Engineer: The binder covers a patch of helices and loops, mixing charged and hydrophobic side chains, on a PucR C-terminal helix-turn-helix domain-containing protein from Actinomycetes.

The target sequence is: MIGPVIAASLGPGPVLRRGGNWAGWSGLPPDRLAGRLTECLRALPAPCSAGVGAQAADLSGMEESLLGAEAAALVSPAGVVARADRLGPARLLAALPAGVLRAQARVILGPLLAVDREGTLLETLAAVLDEGGASRAADRLGVHRNTVTTRLDRIRAAGFDVDDPATRLALHLACHVLR

The starting antibody Fv is: VH: EVQLQQSGAELVKPGASVKLSCTASGFTITKYRMHWVKQRPEQGLEWIGRISTFVGKIKYDPKFQGKATITADTSSNTAYLQLSSLTSEDTAVYYCARNESLTYWGQGTTLTVSS VL: DIVLTQSQKFMSTSVGDRVSVTCKASQNVGSSLAWYQQKPGQSPKALIYSASYRASGVPDRFTGSGSGTDFTLTISNVQSEDLAEYFCQQNYDSIGTFGGGTKLEIK

Structure prediction before any mutation:
């Protein structure tokens, strides 16, 4: 990706390549490091994202800080530096092995995908799960609530019920990793 | 705040190709359908097509099959419209828009095809 | 393919009047119809979706009605700022076809 500019902007210290990303660590506090990385991203020829981990007190804390930074970078829009200590629950989702889970998500949702030629049902399922209800999902999708309700009936006919607490988390996770 | 920032005006010669961009801020394009719409001077709106990167689907109006290519780069949060084999009929303002009902619109990009 | 016809290309009205813009679909599109306003020199703006539901920030004087093949956008108590072109759009068949547009002039 982009290594030499990041290394110079982070100051002296190791810079490693991790799973398609560049990673490094610094003695700067997270807010100062985020500021420095924002300047670095502006200098790059292509839009990139970056994550900053929590400040670490020891070696085990440094590994956790690096994993948090990687997770924050993965959920950050291009040109944005995200702080892992400000992500809240979303940090856990960003740490998931998305590549492995994506394959399983396609298997789990297979019956829906088989009847969802245009992807409309999958988009609706994801919106309802993300928003927590049909009304908010309708607003996000730009359709009426009745349209969402009708699509939820078709999703249920394919074997998936957003109101079933036994499966809701797995369905939501499947939608997340398919993104 | 939700914004769609489109690339600047283009002046191109017939027979060339052009790639227009639409960069989203305030949301990620993987959660929404992104559309392209053409408007020639003194004419109405023509829907070109849409892309949903989440479900991996692209749909075109048949009139634009072969003329338009819609792509997206999720890492840059940007949708693209490529137009090929340009003619004077392609001179228009091109808009990007979001959602099934086009609730957010970009500012438009003026494309002029002239020899 | 679904064709949307806005039979009146130009309409003229006065401030305070009530005006109706019509849109006819060649096939039943249920309630999958939206209305857009485009003021001179501006990008289109969503007014109505799903035939009758106002988009956020749209004044109550704009109402949509109809289902199936016949749709109407009604503007009550017309204001000078309603000078615009109005387009219907269907999304029933996953292709977002627009009507030809209706230009509203305010006397």
């Amino acid at each position: 990706m982009i290594g030499p500019v990041i290394a110079a902007s982070l100051g002296p210290g190791p810079v490693l390549r991790r799973g398609g990303n560049w990673a490094g660590w610094s003695g700067l506090p997270p807010d100062r490091l985020a500021g420095r990385l924002t300047e670095c991203l502006r200098a790059l020829p292509a839009p990139c994202s970056a994550g900053v981990g929590a400040q670490a007190a020891d070696l085990s804390g440094m590994e956790e800080s690096l994993l948090g930074a990687e997770a924050a970078a993965l959920v950050s829009p291009a040109g944005v530096v995200a702080r892992a200590d400000r992500l809240g629950p979303a940090r856990l989702l960003a740490a998931l092995p998305a590549g492995v889970l994506r394959a399983q998500a396609r298997v789990i949702l297979g019956p829906l995908l088989a009847v969802d030629r245009e992807g409309t049902l999958l988009e609706t399922l994801a919106a309802v799960l993300d928003e927590g209800g049909a009304s908010r999902a309708a607003d996000r999708l730009g359709v009426h609530r009745n349209t969402v309700t009708t699509r939820l009936d078709r999703i249920r006919a394919a074997g998936f019920d957003v109101d079933d607490p036994a499966t809701r988390l797995a369905l939501h996770l499947a939608c997340h990793v398919l993104r | 705040e939700v914004q769609l920032q489109q690339s600047g005006a283009e002046l191109v010669k017939p027979g060339a190709s052009v790639k227009l961009s639409c960069t989203a801020s305030g949301f990620t394009i993987t959660k929404y359908r992104m559309h392209w719409v053409k408007q020639r001077p003194e004419q109405g709106l023509e829907w070109i097509g849409r892309i949903s990167t989440f479900v991996g689907k692209i749909k075109y109006d048949p009139k634009f099959q072969g003329k338009a290519t819609i792509t997206a780069d999720t890492s840059s949060n940007t949708a693209y419209l490529q137009l090929s084999s340009l003619t004077s009929e392609d001179t228009a303002v091109y808009y990007c828009a979001r959602n099934e009902s086009l609730t957010y619109w970009g500012q438009g990009t003026t494309l002029t095809v002239s020899s | 393919d679904i064709v949307l016809t806005q039979s009146q290309k130009f309409m003229s009205t006065s401030v305070g009047d009530r005006v109706s813009v019509t849109c006819k679909a060649s096939q039943n599109v249920g309630s999958s119809l939206a209305w857009y306003q485009q003021k001179p020199g501006q990008s289109p703006k969503a007014l109505i979706y799903s035939a009758s539901y106002r988009a956020s920030g749209v004044p109550d004087r704009f109402t949509g009605s109809g289902s199936g093949t016949d749709f109407t956008l009604t503007i009550s108590n017309v204001q000078s700022e309603d000078l615009a072109e109005y387009f219907c759009q269907q999304n029933y068949d996953s292709i977002g076809t627009f009507g030809g547009g209706t230009k509203l002039e305010i006397k």

How should I read the results?

Analyst: Every structure and binding effect here comes from prediction rather than laboratory measurement. H: and L: mark the binder's heavy and light chains, and unprefixed residues are the target's. Numbering is sequential along each chain.

Engineer: Tell me whether the H:T28D/H:F54L/H:V55A design gains or loses affinity against the start.

Analyst: It gains predicted affinity and becomes the running best. In CDR-H1, H:D28 forms a salt bridge with R179, where threonine had no lasting contact. In CDR-H2, H:L54 gives up phenylalanine's reach to A126 and C175 but still rests against L122, E123, L178 and R179, while H:A55 keeps only G119. The new charge pair may help, though no change is isolated.

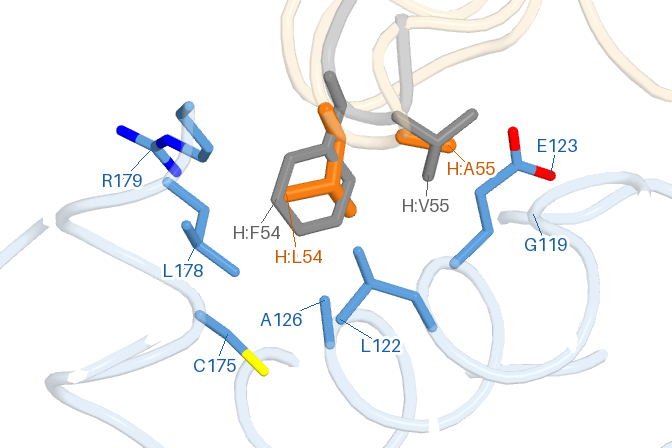
H:F54L/H:V55A near G119, L122, E123, L178 and R179, with old side chains gray, new ones orange and target residues blue. In every panel, a dashed line is a polar contact in that particular model; the description keeps to bonds found in a majority of the models.

Engineer: Would H:T103L/L:G30N/L:S32K bind more weakly than the running best, or more strongly?

Analyst: More strongly, the prediction says, so these changes carry forward. None of the old residues holds a steady contact. Now H:L103 in CDR-H3 grazes G142, while in CDR-L1, L:N30 stays free and L:K32 sits near the likewise positive R151. These contacts don't explain the gain.

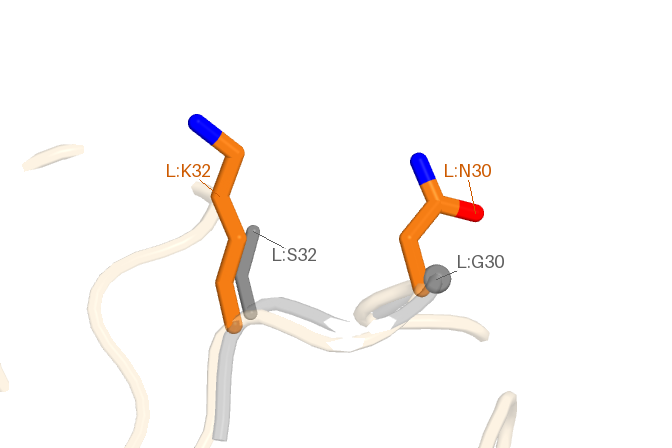
The binder's side chains at L:G30N/L:S32K.

Engineer: Is L:Y53I/L:S94N predicted to strengthen or weaken binding?

Analyst: Predicted to strengthen it, making this the running best. In CDR-L2, isoleucine replaces tyrosine against H144, and in CDR-L3, asparagine replaces serine against E118. The partners stay the same, so a better fit is only a guess.

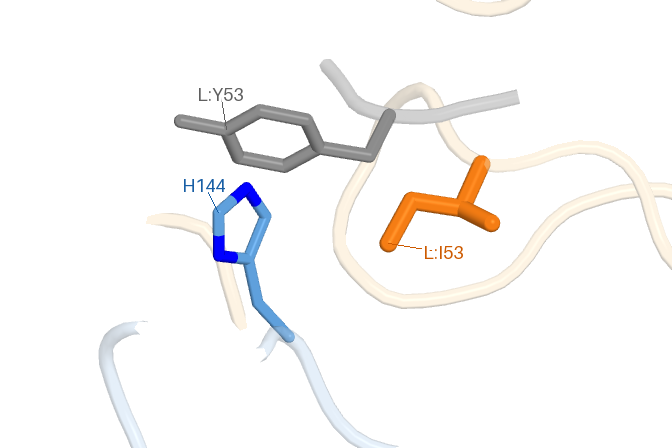
L:Y53I beside the target's H144.

Engineer: What's the verdict on H:R50S/L:S50L?

Analyst: Unfavourable, with much weaker predicted binding. H:R50 in CDR-H2 offers E118 a salt bridge and a backbone hydrogen bond, and serine supplies neither. In CDR-L2, leucine lies against V143 and H144, but its side chain cannot replace the hydrogen bond from L:S50 to the H144 backbone. Either polar loss could be responsible.

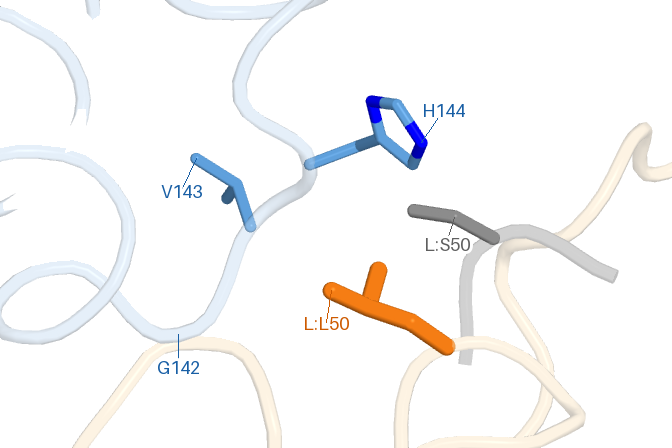
L:S50L with G142, V143 and H144.

Engineer: If the running best acquires L:D93S/L:N94S, which way does binding move?

Analyst: Probably nowhere; the prediction stays flat and the running best stands. Neither residue at L:93 engages the target. L:S94 only brushes E118, and H:K59 loses its salt bridge to that glutamate, suggesting this particular bridge is dispensable.

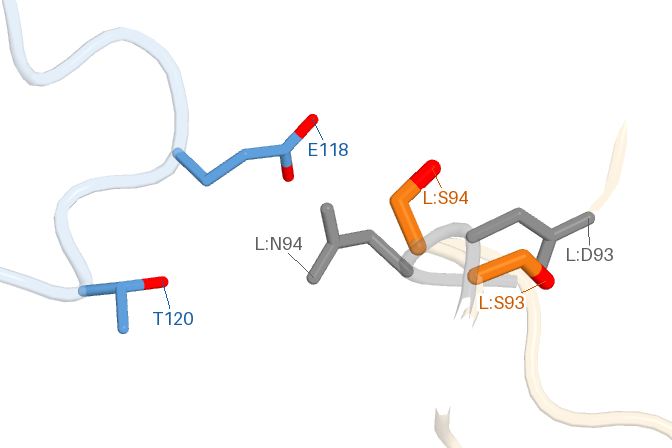
L:D93S/L:N94S near E118 and T120.

Engineer: Does H:T53V/L:S31N/L:N94S gain or lose affinity?

Analyst: Neither; predicted affinity is about unchanged, and nothing carries forward. Valine in CDR-H2 drops threonine's faint contact with L178, L:N31 in CDR-L1 just reaches H144, and L:S94 eases away from E118. L:K32 gains a hydrogen bond to T147, without evident net benefit.

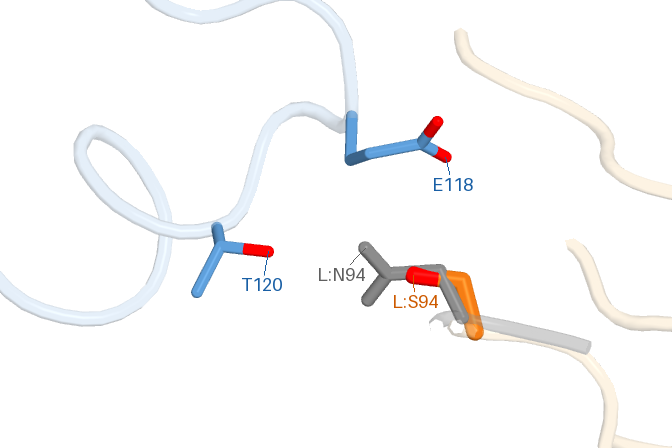
L:N94S with E118 and T120.

Engineer: Would L:S31N/L:A55H/L:N94S bind more weakly or more strongly than the running best?

Analyst: Probably neither; they are computed as roughly equal. L:N31 and L:S94 behave as before, and L:55 in CDR-L2 stays off the target as alanine or histidine. L:K32 bonds to T147 and leaves the vicinity of R151, yet the running best stands.

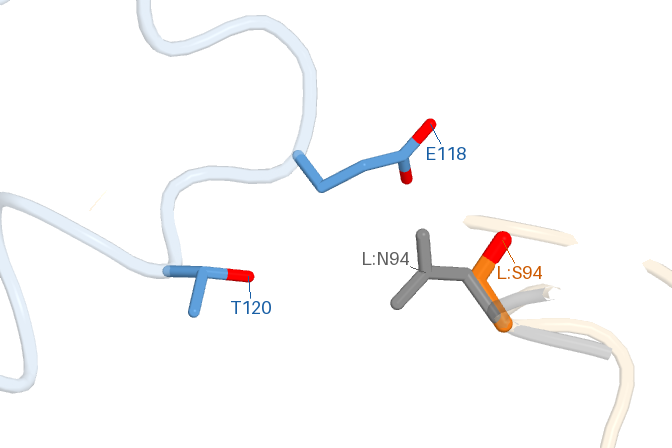
L:N94S beside the target's E118 and T120.

Engineer: Is L:S31N/L:N94S alone predicted to strengthen or weaken binding?

Analyst: Neither; predicted binding stays about the same, so the pair isn't kept. The light contacts with H144 and E118 recur, as does the bond to T147. Comparison with the previous two designs suggests that H:T53V and L:A55H each matter little.

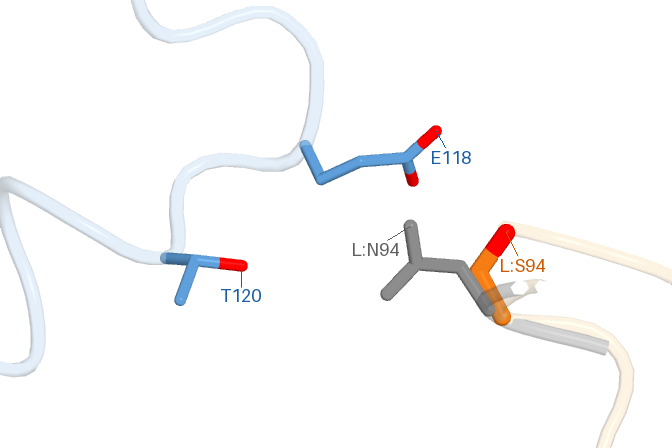
A close view of L:N94S, E118 and T120.

Engineer: What's the verdict on H:R33A/H:R50Y/L:Y49H?

Analyst: Unfavourable, with far weaker binding expected. In the running best, H:R33 in CDR-H1 forms a salt bridge with E123 and a hydrogen bond to T120, H:R50 pairs with E118, and the framework residue L:Y49 covers G142 and V143. Removing positive charge opposite those glutamates plausibly hurts, but this design cannot be placed reliably, so its contacts are unknown.

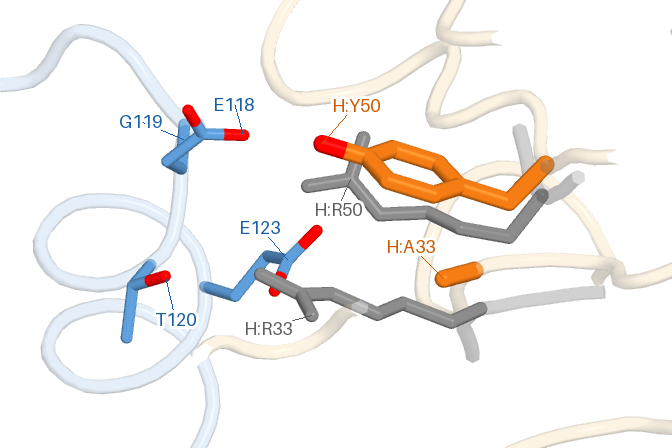
H:R33A/H:R50Y laid onto the earlier design's pose, near E118, T120 and E123.

Engineer: Suppose the running best acquires H:T30Q/H:K59Y/L:Y49A. Where does binding go?

Analyst: Sharply downward, by prediction. H:Q30 in CDR-H1 still touches R179 but lacks threonine's hydrogen bond. H:Y59 in CDR-H2 merely skims R117 and E118, without lysine's salt bridge, and L:A49 no longer reaches G142 or V143. The H:D28 and H:R50 bridges and the L:S50 hydrogen bond also go, and new contacts elsewhere apparently fail to compensate.

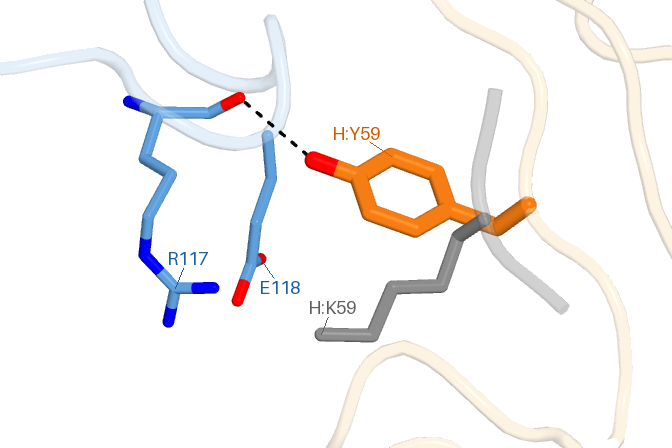
H:K59Y beside R117 and E118.

Engineer: Tell me whether H:T53V/L:S31N gains or loses affinity.

Analyst: Neither; modelled affinity holds level, and the running best stays. A marginal contact with L178 goes, another appears at H144, and L:K32 again bonds to T147. The same changes with L:N94S are also neutral, so asparagine at L:94 seems to add little.

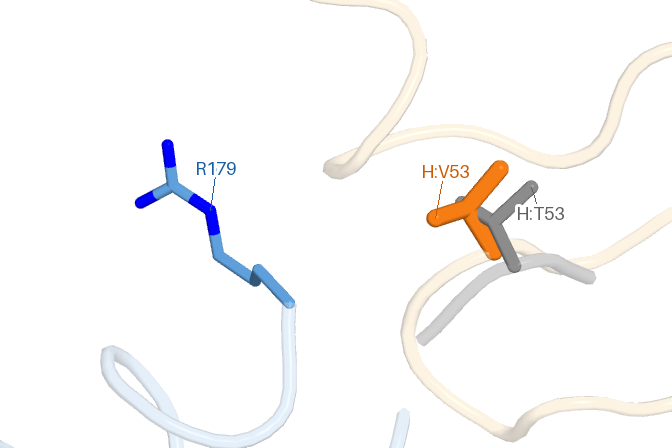
H:T53V with the target's R179.

Engineer: Would H:R33E/H:T53N/L:S50N bind more weakly or more strongly?

Analyst: Much more weakly, according to the prediction. H:E33 loses arginine's bonds to E123 and T120 and brings negative charge to an acidic patch, a likely penalty. H:N53 grazes E123 instead of L178. L:N50 touches H144 without serine's bond to its backbone, and the H:D28 bridge disappears too.

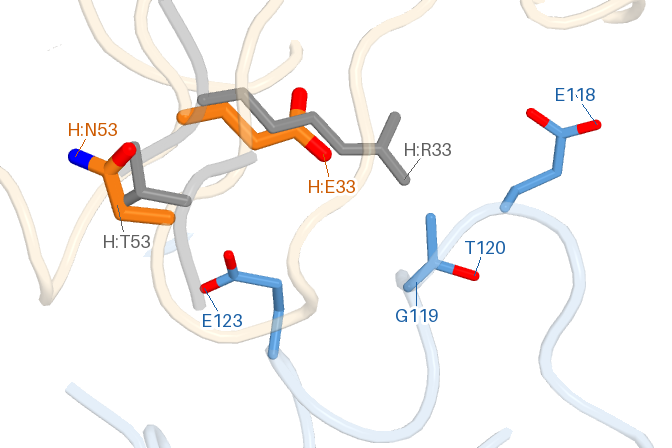
H:R33E/H:T53N near E118, G119, T120 and E123.

Engineer: Is H:S52N/L:K32P/L:Y49W predicted to strengthen or weaken binding?

Analyst: Predicted to weaken it greatly. In CDR-H2, H:N52 bonds to the G119 backbone, whereas serine bonds to E123. L:P32 removes the positive charge near R151, but proline also constrains a loop. L:W49 still covers G142 and V143, yet neighbouring L:S50 loses its bond to H144, perhaps through crowding by the larger ring.

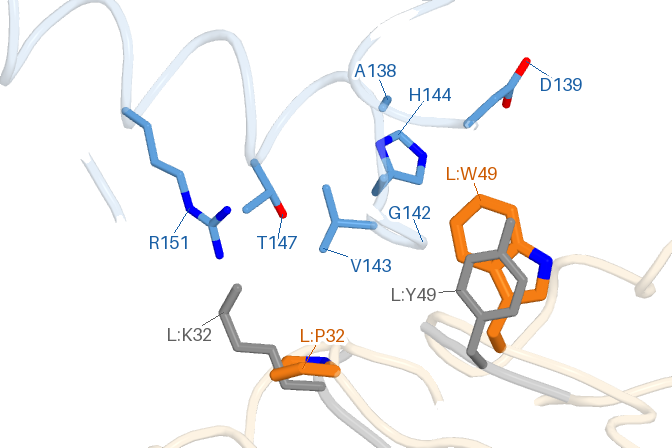
L:K32P/L:Y49W with G142, V143, H144, T147 and R151.

Engineer: What's the verdict on H:L54V/H:A55L/L:Y49T?

Analyst: Unfavourable: computed binding is far weaker. No trustworthy placement emerges, so I can only infer from the old contacts. Valine may be too short to reach L122 and L178, leucine may crowd G119, and threonine lacks the ring that lies over G142 and V143.

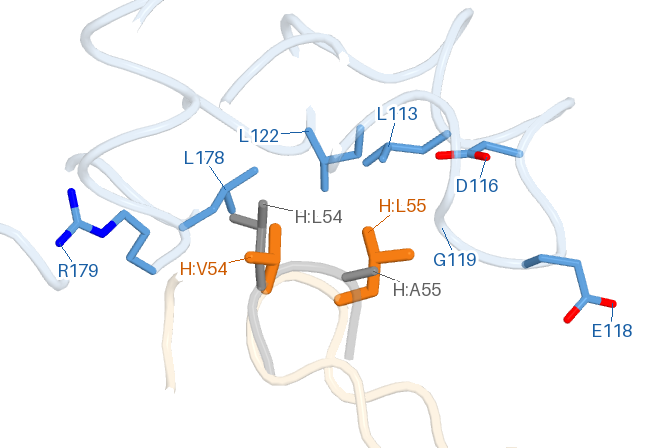
H:L54V/H:A55L laid onto the earlier design's pose, near G119, L122, L178 and R179.

Engineer: If the running best takes on H:R33D/H:R50L/L:Y49H, which way does binding move?

Analyst: Steeply downward in the prediction, with the binding arrangement left uncertain. Aspartate could repel E123 where arginine attracts it, and leucine cannot form a salt bridge with E118. Histidine also replaces the tyrosine over G142 and V143, so the blame cannot be divided.

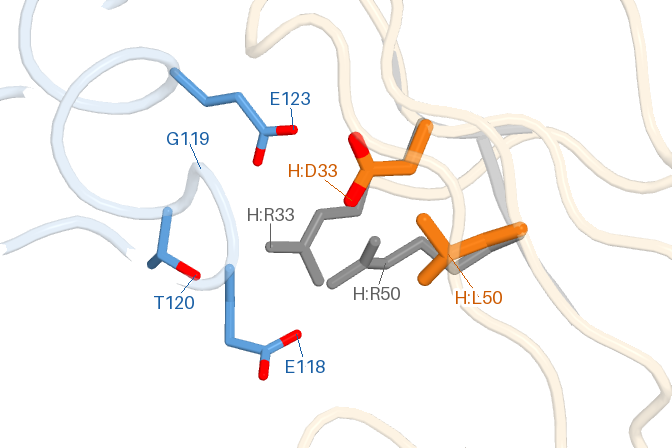
H:R33D/H:R50L overlaid on the earlier design's pose, with E118, T120 and E123.

Engineer: Does H:R50E/H:L103I/L:Y49R gain or lose affinity?

Analyst: It loses a great deal of predicted affinity. H:E50 lets go of E118, plausibly through repulsion, H:I103 loses leucine's slight touch on G142, and L:R49 leaves G142 and V143. The binder shifts, and the hydrogen bonds from H:R33 to T120 and from H:N99 to R140 break.

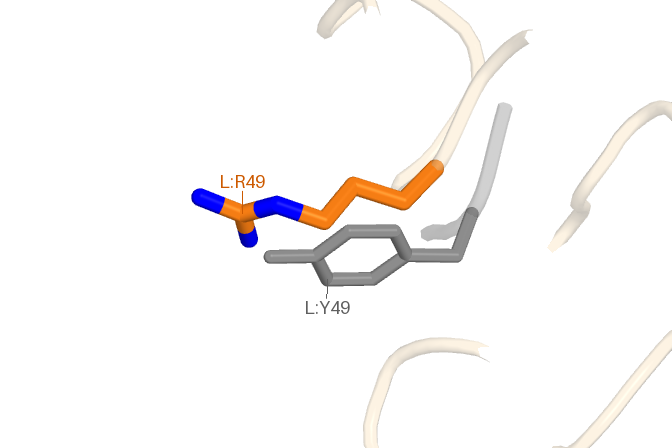
L:Y49R, with the old binder laid onto the new pose.

Engineer: Would H:A55L/H:N99R/L:S50I bind more weakly than the running best, or more strongly?

Analyst: Far more weakly, as modelled, and the new contacts are too uncertain to describe. In the running best, H:A55 sits against G119, while H:N99 in CDR-H3 and L:S50 bond to the backbones of R140 and H144, respectively. Larger side chains may not fit so close to the target's main chain.

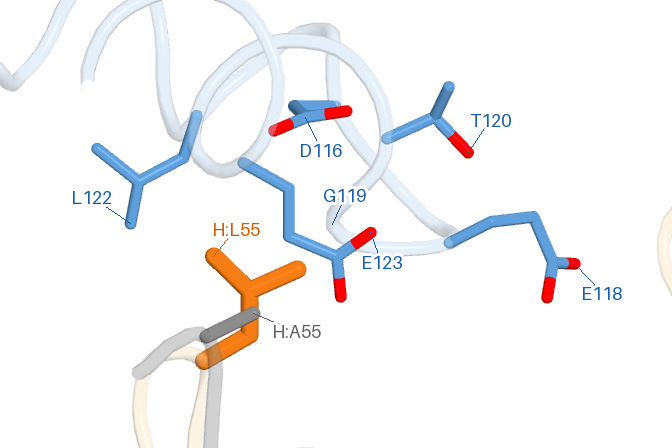
H:A55L overlaid on the earlier design's pose, near E118, G119, L122 and E123.

Engineer: Which design is best overall?

Analyst: The one combining H:T28D/H:F54L/H:V55A, H:T103L/L:G30N/L:S32K and L:Y53I/L:S94N. It is predicted to bind far better than the start, with moderate confidence in its interface.

Its sequence is: VH: EVQLQQSGAELVKPGASVKLSCTASGFDITKYRMHWVKQRPEQGLEWIGRISTLAGKIKYDPKFQGKATITADTSSNTAYLQLSSLTSEDTAVYYCARNESLLYWGQGTTLTVSS VL: DIVLTQSQKFMSTSVGDRVSVTCKASQNVNSKLAWYQQKPGQSPKALIYSASIRASGVPDRFTGSGSGTDFTLTISNVQSEDLAEYFCQQNYDNIGTFGGGTKLEIK

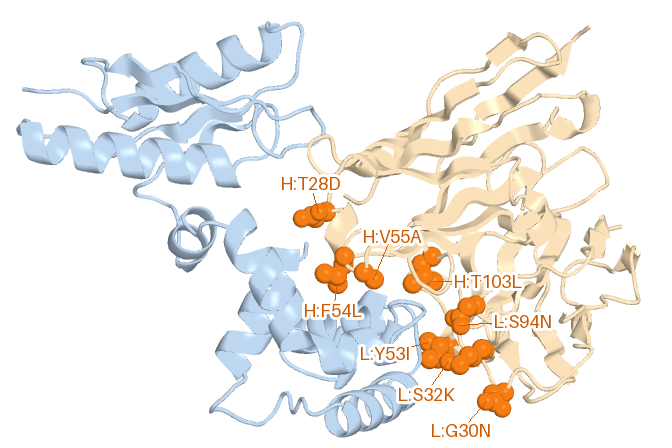
The whole final complex, with the target pale blue, the binder pale orange and side chains that differ from the start as orange spheres.

Engineer: What does this target want from a binder?

Analyst: The predictions favour arginines at H:33 and H:50 facing E123 and E118, supported by H:S52. Around R179, they favour a combination of acidic H:D28, hydrogen-bonding H:T30 and hydrophobic H:L54, with small H:A55 against nearby G119. Along R140 to H144, they favour backbone hydrogen bonds from H:N99, H:E100, H:S101 and L:S50, with H:E100 also pairing with R151 and tyrosine at L:49 covering G142 and V143.

Positions L:31, L:55, L:93 and L:94 appear tolerant of the changes tried. The predictions argue against removing or reversing the arginine charges, replacing L:Y49, or adding bulk at H:55, H:99 and L:50. Because the changes come in groups, each of these preferences remains an inference.